Biochemist: What are we starting from?

Structural biologist: The target is a YhcH/YjgK/YiaL family protein from Lactobacillaceae: MEYRTEDINNFQFEIHEKRLDLHYIVSGEEQIDVSPDTAFVPVTEYNSDRDIQYVKEPSHYNKVILHAGDFVLIGMHEPHRTNGMVDGKSADVRKIVLKLGKE

The starting design is an 86-residue minibinder: REVTLTFELEDDDGDENVIRFPVDLDEPPFQQVNTKLPDPTNFRLTFSVGDEVEEASFSVPADAPTEEERLELPDGLWLEIIVPND

Co-folded model of the target and the binder:
Amino acid sequence: MEYRTEDINNFQFEIHEKRLDLHYIVSGEEQIDVSPDTAFVPVTEYNSDRDIQYVKEPSHYNKVILHAGDFVLIGMHEPHRTNGMVDGKSADVRKIVLKLGKE
Amino acid sequence: REVTLTFELEDDDGDENVIRFPVDLDEPPFQQVNTKLPDPTNFRLTFSVGDEVEEASFSVPADAPTEEERLELPDGLWLEIIVPND
Repeated sequence: MEYRTEDINNFQFEIHEKRLDLHYIVSGEEQIDVSPDTAFVPVTEYNSDRDIQYVKEPSHYNKVILHAGDFVLIGMHEPHRTNGMVDGKSADVRKIVLKLGKE
Repeated sequence: REVTLTFELEDDDGDENVIRFPVDLDEPPFQQVNTKLPDPTNFRLTFSVGDEVEEASFSVPADAPTEEERLELPDGLWLEIIVPND
């Protein structure tokens, strides 16, 4: 995947029920916010076609700063948001995303 | 249900780096950290379910799927891979 990073506060937190995601940064940098707390508060109904549900911002989450060669693994039901710019600088990011699911 | 993801990364010099993730699909994993190989030329992904091992290989950035492609795996699992294009 390739896109320009933005202010991460522009994005909603989401969860997946049937898959985990691995984000591996090929070039650039990105902030991904991820919470290990699976007791999320839904904002939307679960969309089974896309395996996505938007949730309220968790009370606790990690700001994960990724540079080229870094990765993060995001588990099922873990609230997260991606595409965050680092140090207030919008920049291009290139990454590999793996989705491993069941069912 | 436990699955192991194994990434084999090859740089321009042909050196391989191996990263393994044992993953429990019934419990969420926490963040996992960093390789030393920021610009690999090849990925070889293997994964195992029980004693069975499956393998897929990808070259970065040369073989980007134009759409999401899904690999079906044993026991009703699936893998989808999205790579950079350009």

Its strand 7 pairs with the target strand around V97 to G101, while strands 1 and 2 cover target L22, F71 and L98. All structures here are computed, and each effect on binding is a judgment from how a prediction model rated the interface.

Biochemist: What does W to H at position 78 of the binder do?

Structural biologist: W78, on strand 7, lies against target R19, K99, G101 and K102. Predicted affinity falls, and the mutant cannot be placed reliably. Histidine probably covers too little of those long side chains.

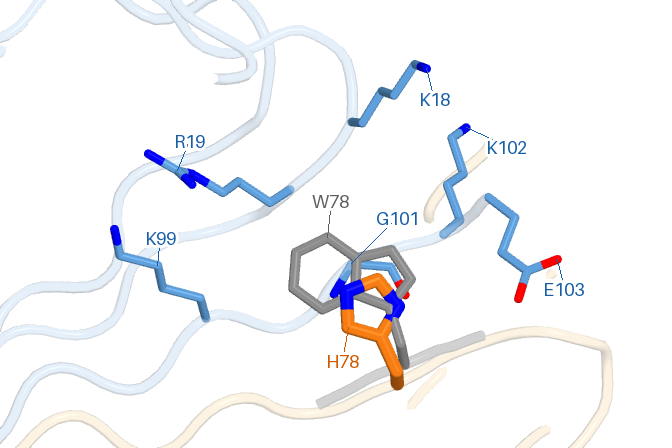
W to H at position 78 near R19, K99 and K102, with the old side chain gray, the new one orange and target residues blue. Here and below, any dashes link polar atoms that lie close in one sampled model; the text counts only contacts that most of the models share.

Biochemist: And L to K at position 5 with E to L at position 68?

Structural biologist: L5 touches target L100, and E68 grazes K99. Predicted binding is reduced, with no trustworthy pose. A charge beside leucine may be costly, but either mutation could be responsible.

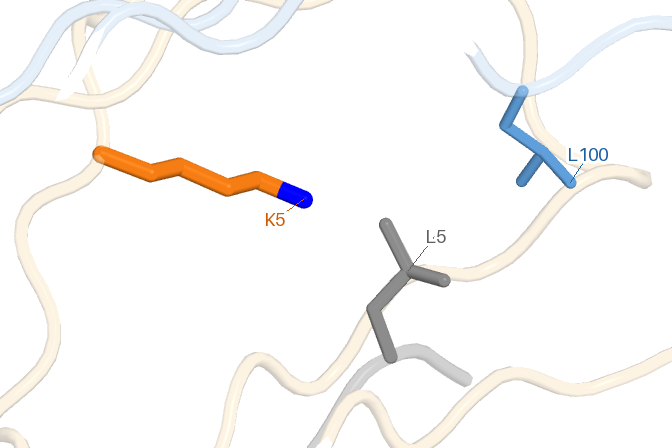
L to K at position 5 near target L100, with the mutant laid onto the earlier pose.

Biochemist: What about G to A at position 76 with W to N at position 78?

Structural biologist: G76, in a loop, bonds through its backbone to target E103, beyond the patch W78 covers. Predicted affinity falls sharply, and placement is uncertain. Losing the large ring plausibly hurts, and the loop may need glycine's flexibility.

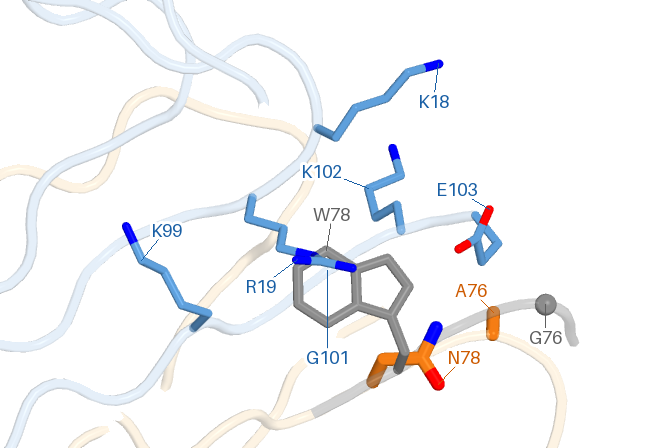
G to A at position 76 and W to N at position 78, near target R19, K102 and E103.

Biochemist: L to I at position 45, plus E to K at position 80?

Structural biologist: L45 brushes target L98, while E80 rests against K99 and pairs with its backbone. Predicted binding is essentially unchanged. I45 meets L98 more fully, and K80 keeps only the backbone bond, which may be what matters there. We retain the starting design.

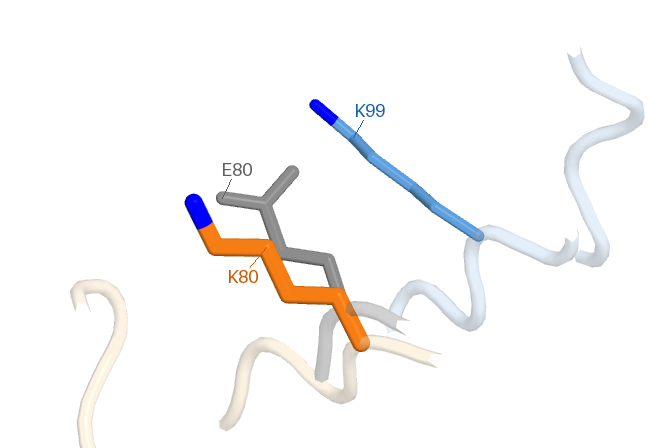
E to K at position 80 beside target K99.

Biochemist: How about N to T at position 34 and P to I at position 84?

Structural biologist: N34 skims target G69, D70 and F71, and P84 touches R94. Predicted affinity rises, making this the working design. T34 changes little, while I84 contacts target Y3 and K95 and bonds to the K95 backbone. Unlike proline, isoleucine has a backbone NH, which could extend the strand pairing, though neither mutation appears alone.

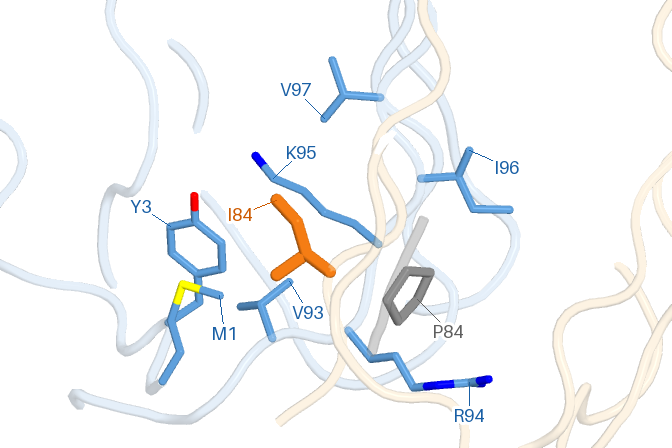
P to I at position 84 among target Y3, R94 and K95.

Biochemist: P to R at position 29?

Structural biologist: This loop proline sits against target L73 and G75. Predicted binding is greatly improved, so R29 joins the working design. It only brushes L73, G75 and E78, but elsewhere binder L5 gains target L100, T34 gains D70 and F47 gains L98. Removing proline may let the binder settle differently; arginine's own contacts don't explain the gain.

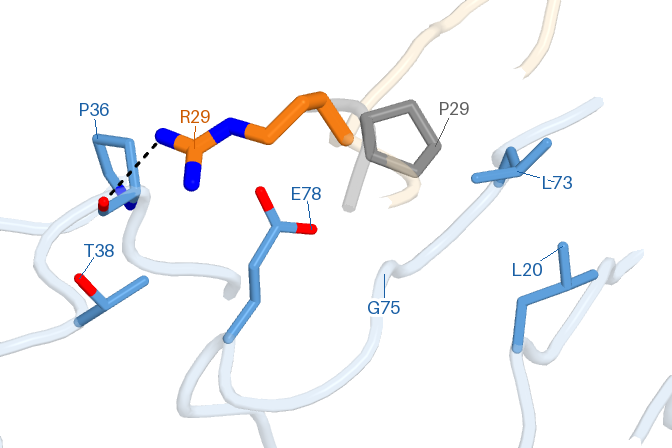
P to R at position 29 near target L73, G75 and E78.

Biochemist: F to W at position 43, with W to N at position 78?

Structural biologist: F43, on strand 4, touches target V26 and I96, and W78 still spans R19 to K102. The pair is predicted to be harmful. W43 loses I96, and N78 keeps the G101 backbone bond but trades its broad coverage for E103. Both lose surface contact, so both are suspects.

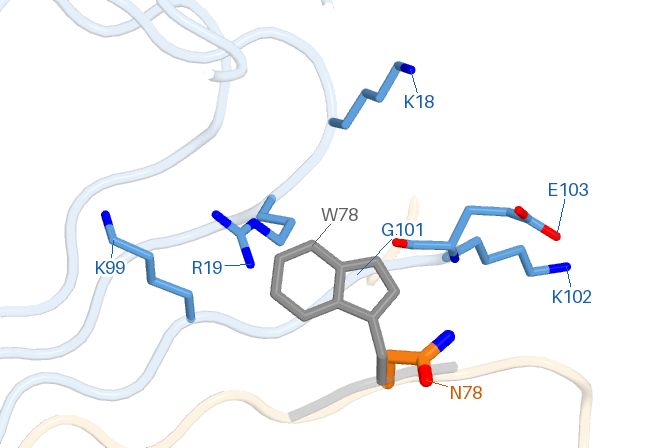
W to N at position 78 near target R19, G101 and E103.

Biochemist: L to K at position 79 and I to L at position 81?

Structural biologist: Both rest on target L98. This mutant is far inferior by the score. K79 contacts E103 instead, and L81 scarcely reaches L98, suggesting that this leucine needs close nonpolar cover.

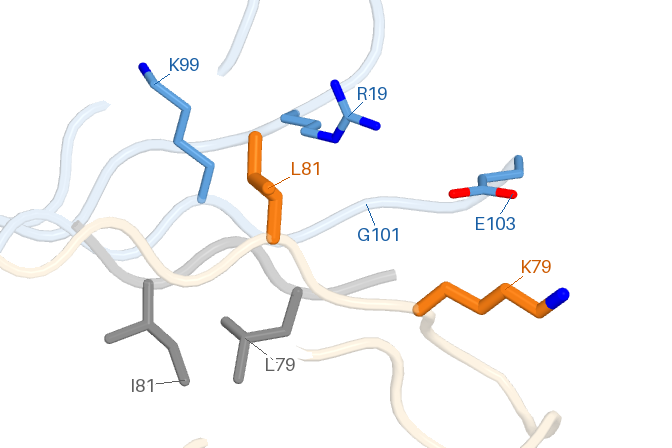
L to K at position 79 and I to L at position 81 near target K99 and E103, with the old binder laid onto the new pose.

Biochemist: What of V to L at position 60 with I to M at position 84?

Structural biologist: V60 has no lasting target contact, while I84 touches Y3 and K95. Predicted affinity falls. L60 reaches target V26 and I96, but binder F43 loses V26, and M84 loses Y3. The new contacts may merely displace useful ones.

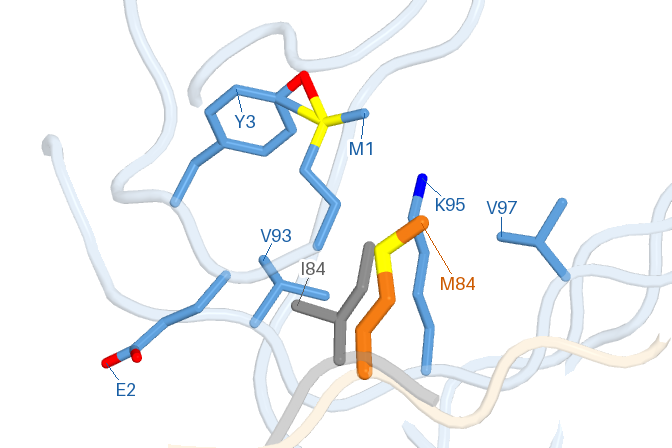
I to M at position 84 near target Y3 and K95.

Biochemist: V to I at position 23 and T to S at position 35?

Structural biologist: V23 just reaches target L20 and L73. T35, in a loop, bonds to G69 and touches F71. Together they are predicted to be helpful, and both enter the working design. I23 now nestles against both leucines, while S35 keeps the G69 backbone bond and leaves F71. Isoleucine's extra carbon may fill a gap, though the credit can't be divided.

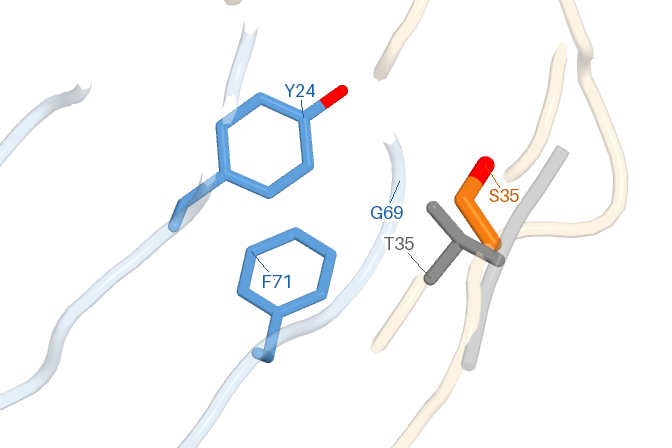
T to S at position 35 beside target G69 and F71.

Biochemist: S to A at position 35 with L to M at position 77?

Structural biologist: S35 lies against target G69 and pairs with its backbone, and L77 touches K102. Predicted binding is strongly reduced. A35 keeps only the backbone bond, and M77 still meets K102. Serine's hydroxyl may matter, but these small changes hardly explain the drop.

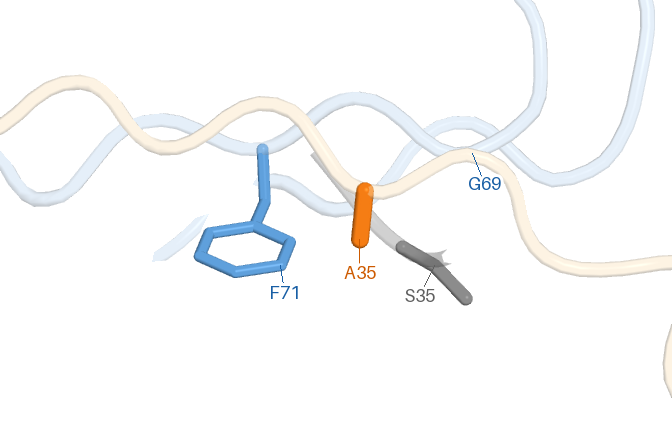
S to A at position 35 near target G69 and F71.

Biochemist: F to Y at position 43?

Structural biologist: F43 now touches target Y24, V26 and I96. Predicted affinity falls steeply. Y43 loses V26, and binder F7 and L9 lose nonpolar contacts too. The added hydroxyl probably fits this greasy patch poorly.

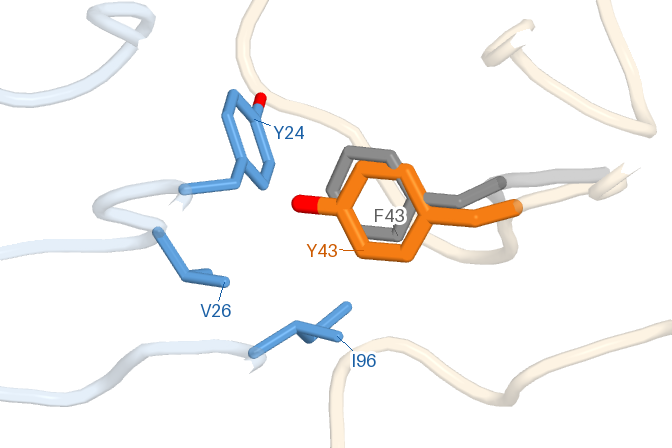
F to Y at position 43 among target Y24, V26 and I96.

Biochemist: P to A at position 28?

Structural biologist: This loop residue meets target L20, G75 and M76. The mutant is inferior by the score. Alanine retains only L20, so the proline ring seems to supply useful surface, and perhaps stiffness.

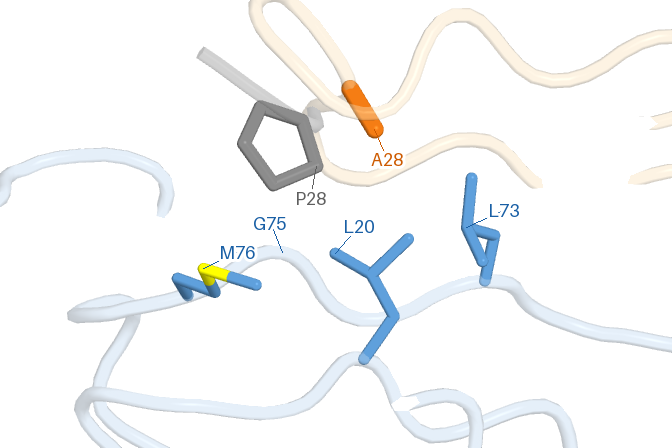
P to A at position 28 near target L20, G75 and M76.

Biochemist: Q to E at position 32?

Structural biologist: Q32, on strand 3, leans on target V72. The mutation is predicted to be very harmful. E32 touches V64 instead, and binder F21 loses target L73. Placing a charge among valines is likely expensive.

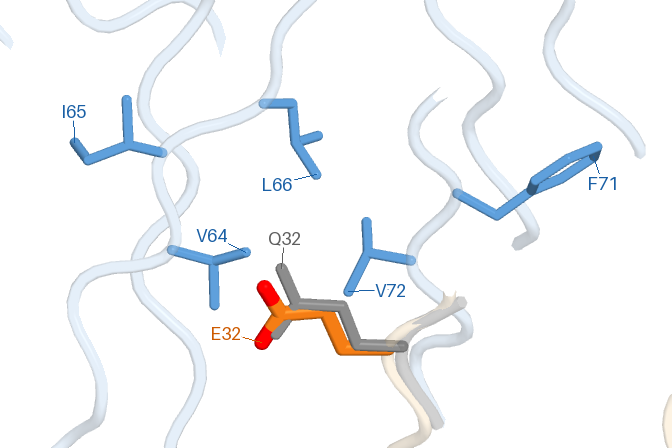
Q to E at position 32 near target V64 and V72.

Biochemist: F to K at position 21?

Structural biologist: F21, on strand 2, covers target L22, F71 and L73. Predicted binding is greatly reduced. Lysine makes no stable contact, and binder F7, L9 and I23 each lose a partner. The ring presumably anchors this hydrophobic cluster.

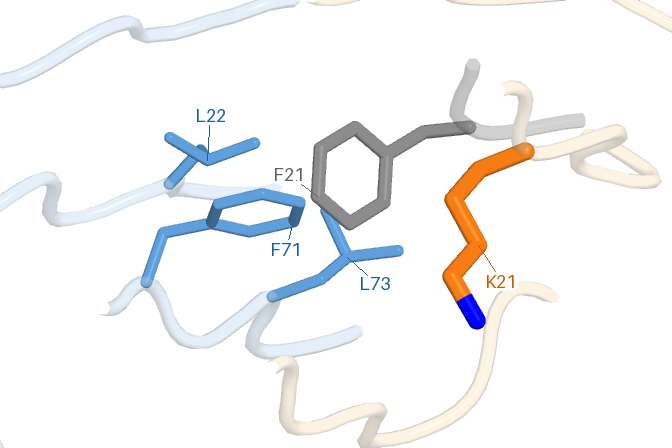
F to K at position 21 by target L22, F71 and L73.

Biochemist: V to L at position 33 with V to I at position 60?

Structural biologist: V33 pairs with the backbone of target F71, and V60 grazes I96. The pair is predicted to be harmless, without clear benefit, so it isn't kept. L33 preserves the backbone bond and I60 reaches V26, suggesting tolerance for these similar side chains.

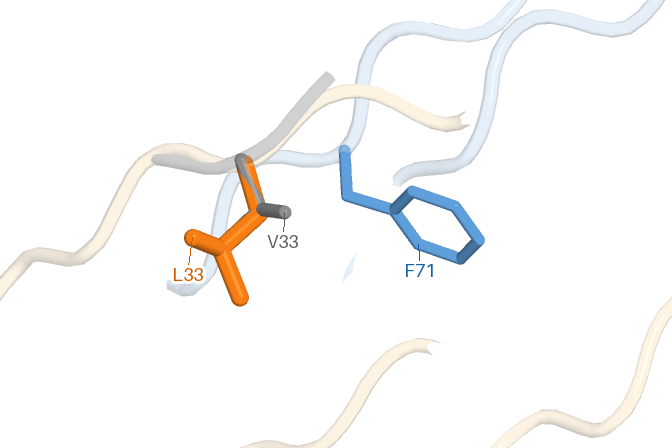
V to L at position 33 beside target F71.

Biochemist: S to L at position 35 and I to D at position 84?

Structural biologist: S35 bonds to target G69, and I84 touches Y3 and K95. Predicted affinity falls a long way. L35 exchanges the G69 bond for contact with F71, and D84 keeps only its K95 backbone bond. Bulk at 35 or lost nonpolar surface at 84 could be the cause.

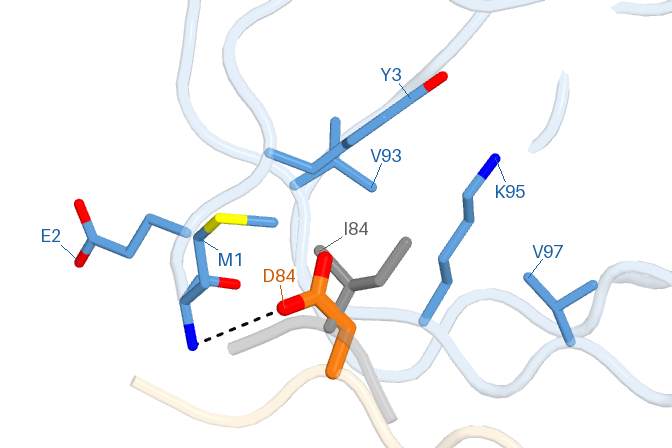
I to D at position 84 near target Y3 and K95.

Biochemist: Which design comes out best?

Structural biologist: The working design carrying I23, R29, T34, S35 and I84, far superior to the start by the score and with a confidently predicted interface: REVTLTFELEDDDGDENVIRFPIDLDEPRFQQVTSKLPDPTNFRLTFSVGDEVEEASFSVPADAPTEEERLELPDGLWLEIIVIND

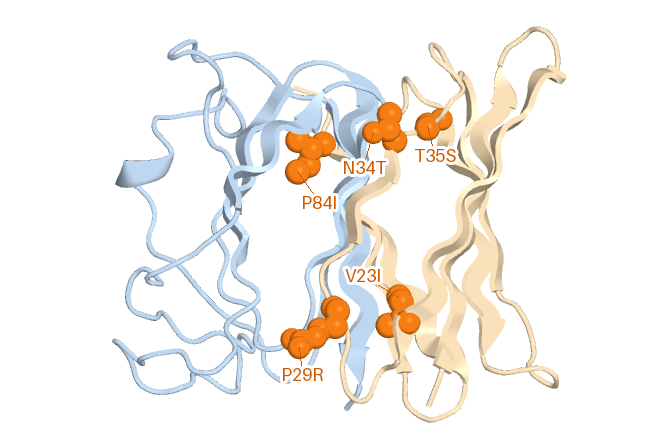
The final complex, with the target pale blue, the binder pale orange and side chains differing from the start as orange spheres.

Biochemist: So what does this target want?

Structural biologist: The predictions favor backbone pairing along two target stretches, G69 to L73 and K95 to G101, with close nonpolar cover between them. Single mutations support binder F21 over target L22, F71 and L73, F43 over Y24, V26 and I96, and the broad W78 by R19 and K102. They also favor proline at 28, arginine over proline at 29, and neutral glutamine at 32. Paired mutations suggest, less firmly, aliphatic side chains at 23, 79, 81 and 84, and a small hydroxyl-bearing one at 35. Avoid shrinking W78, adding a hydroxyl at 43, or putting charges against the target's hydrophobic face.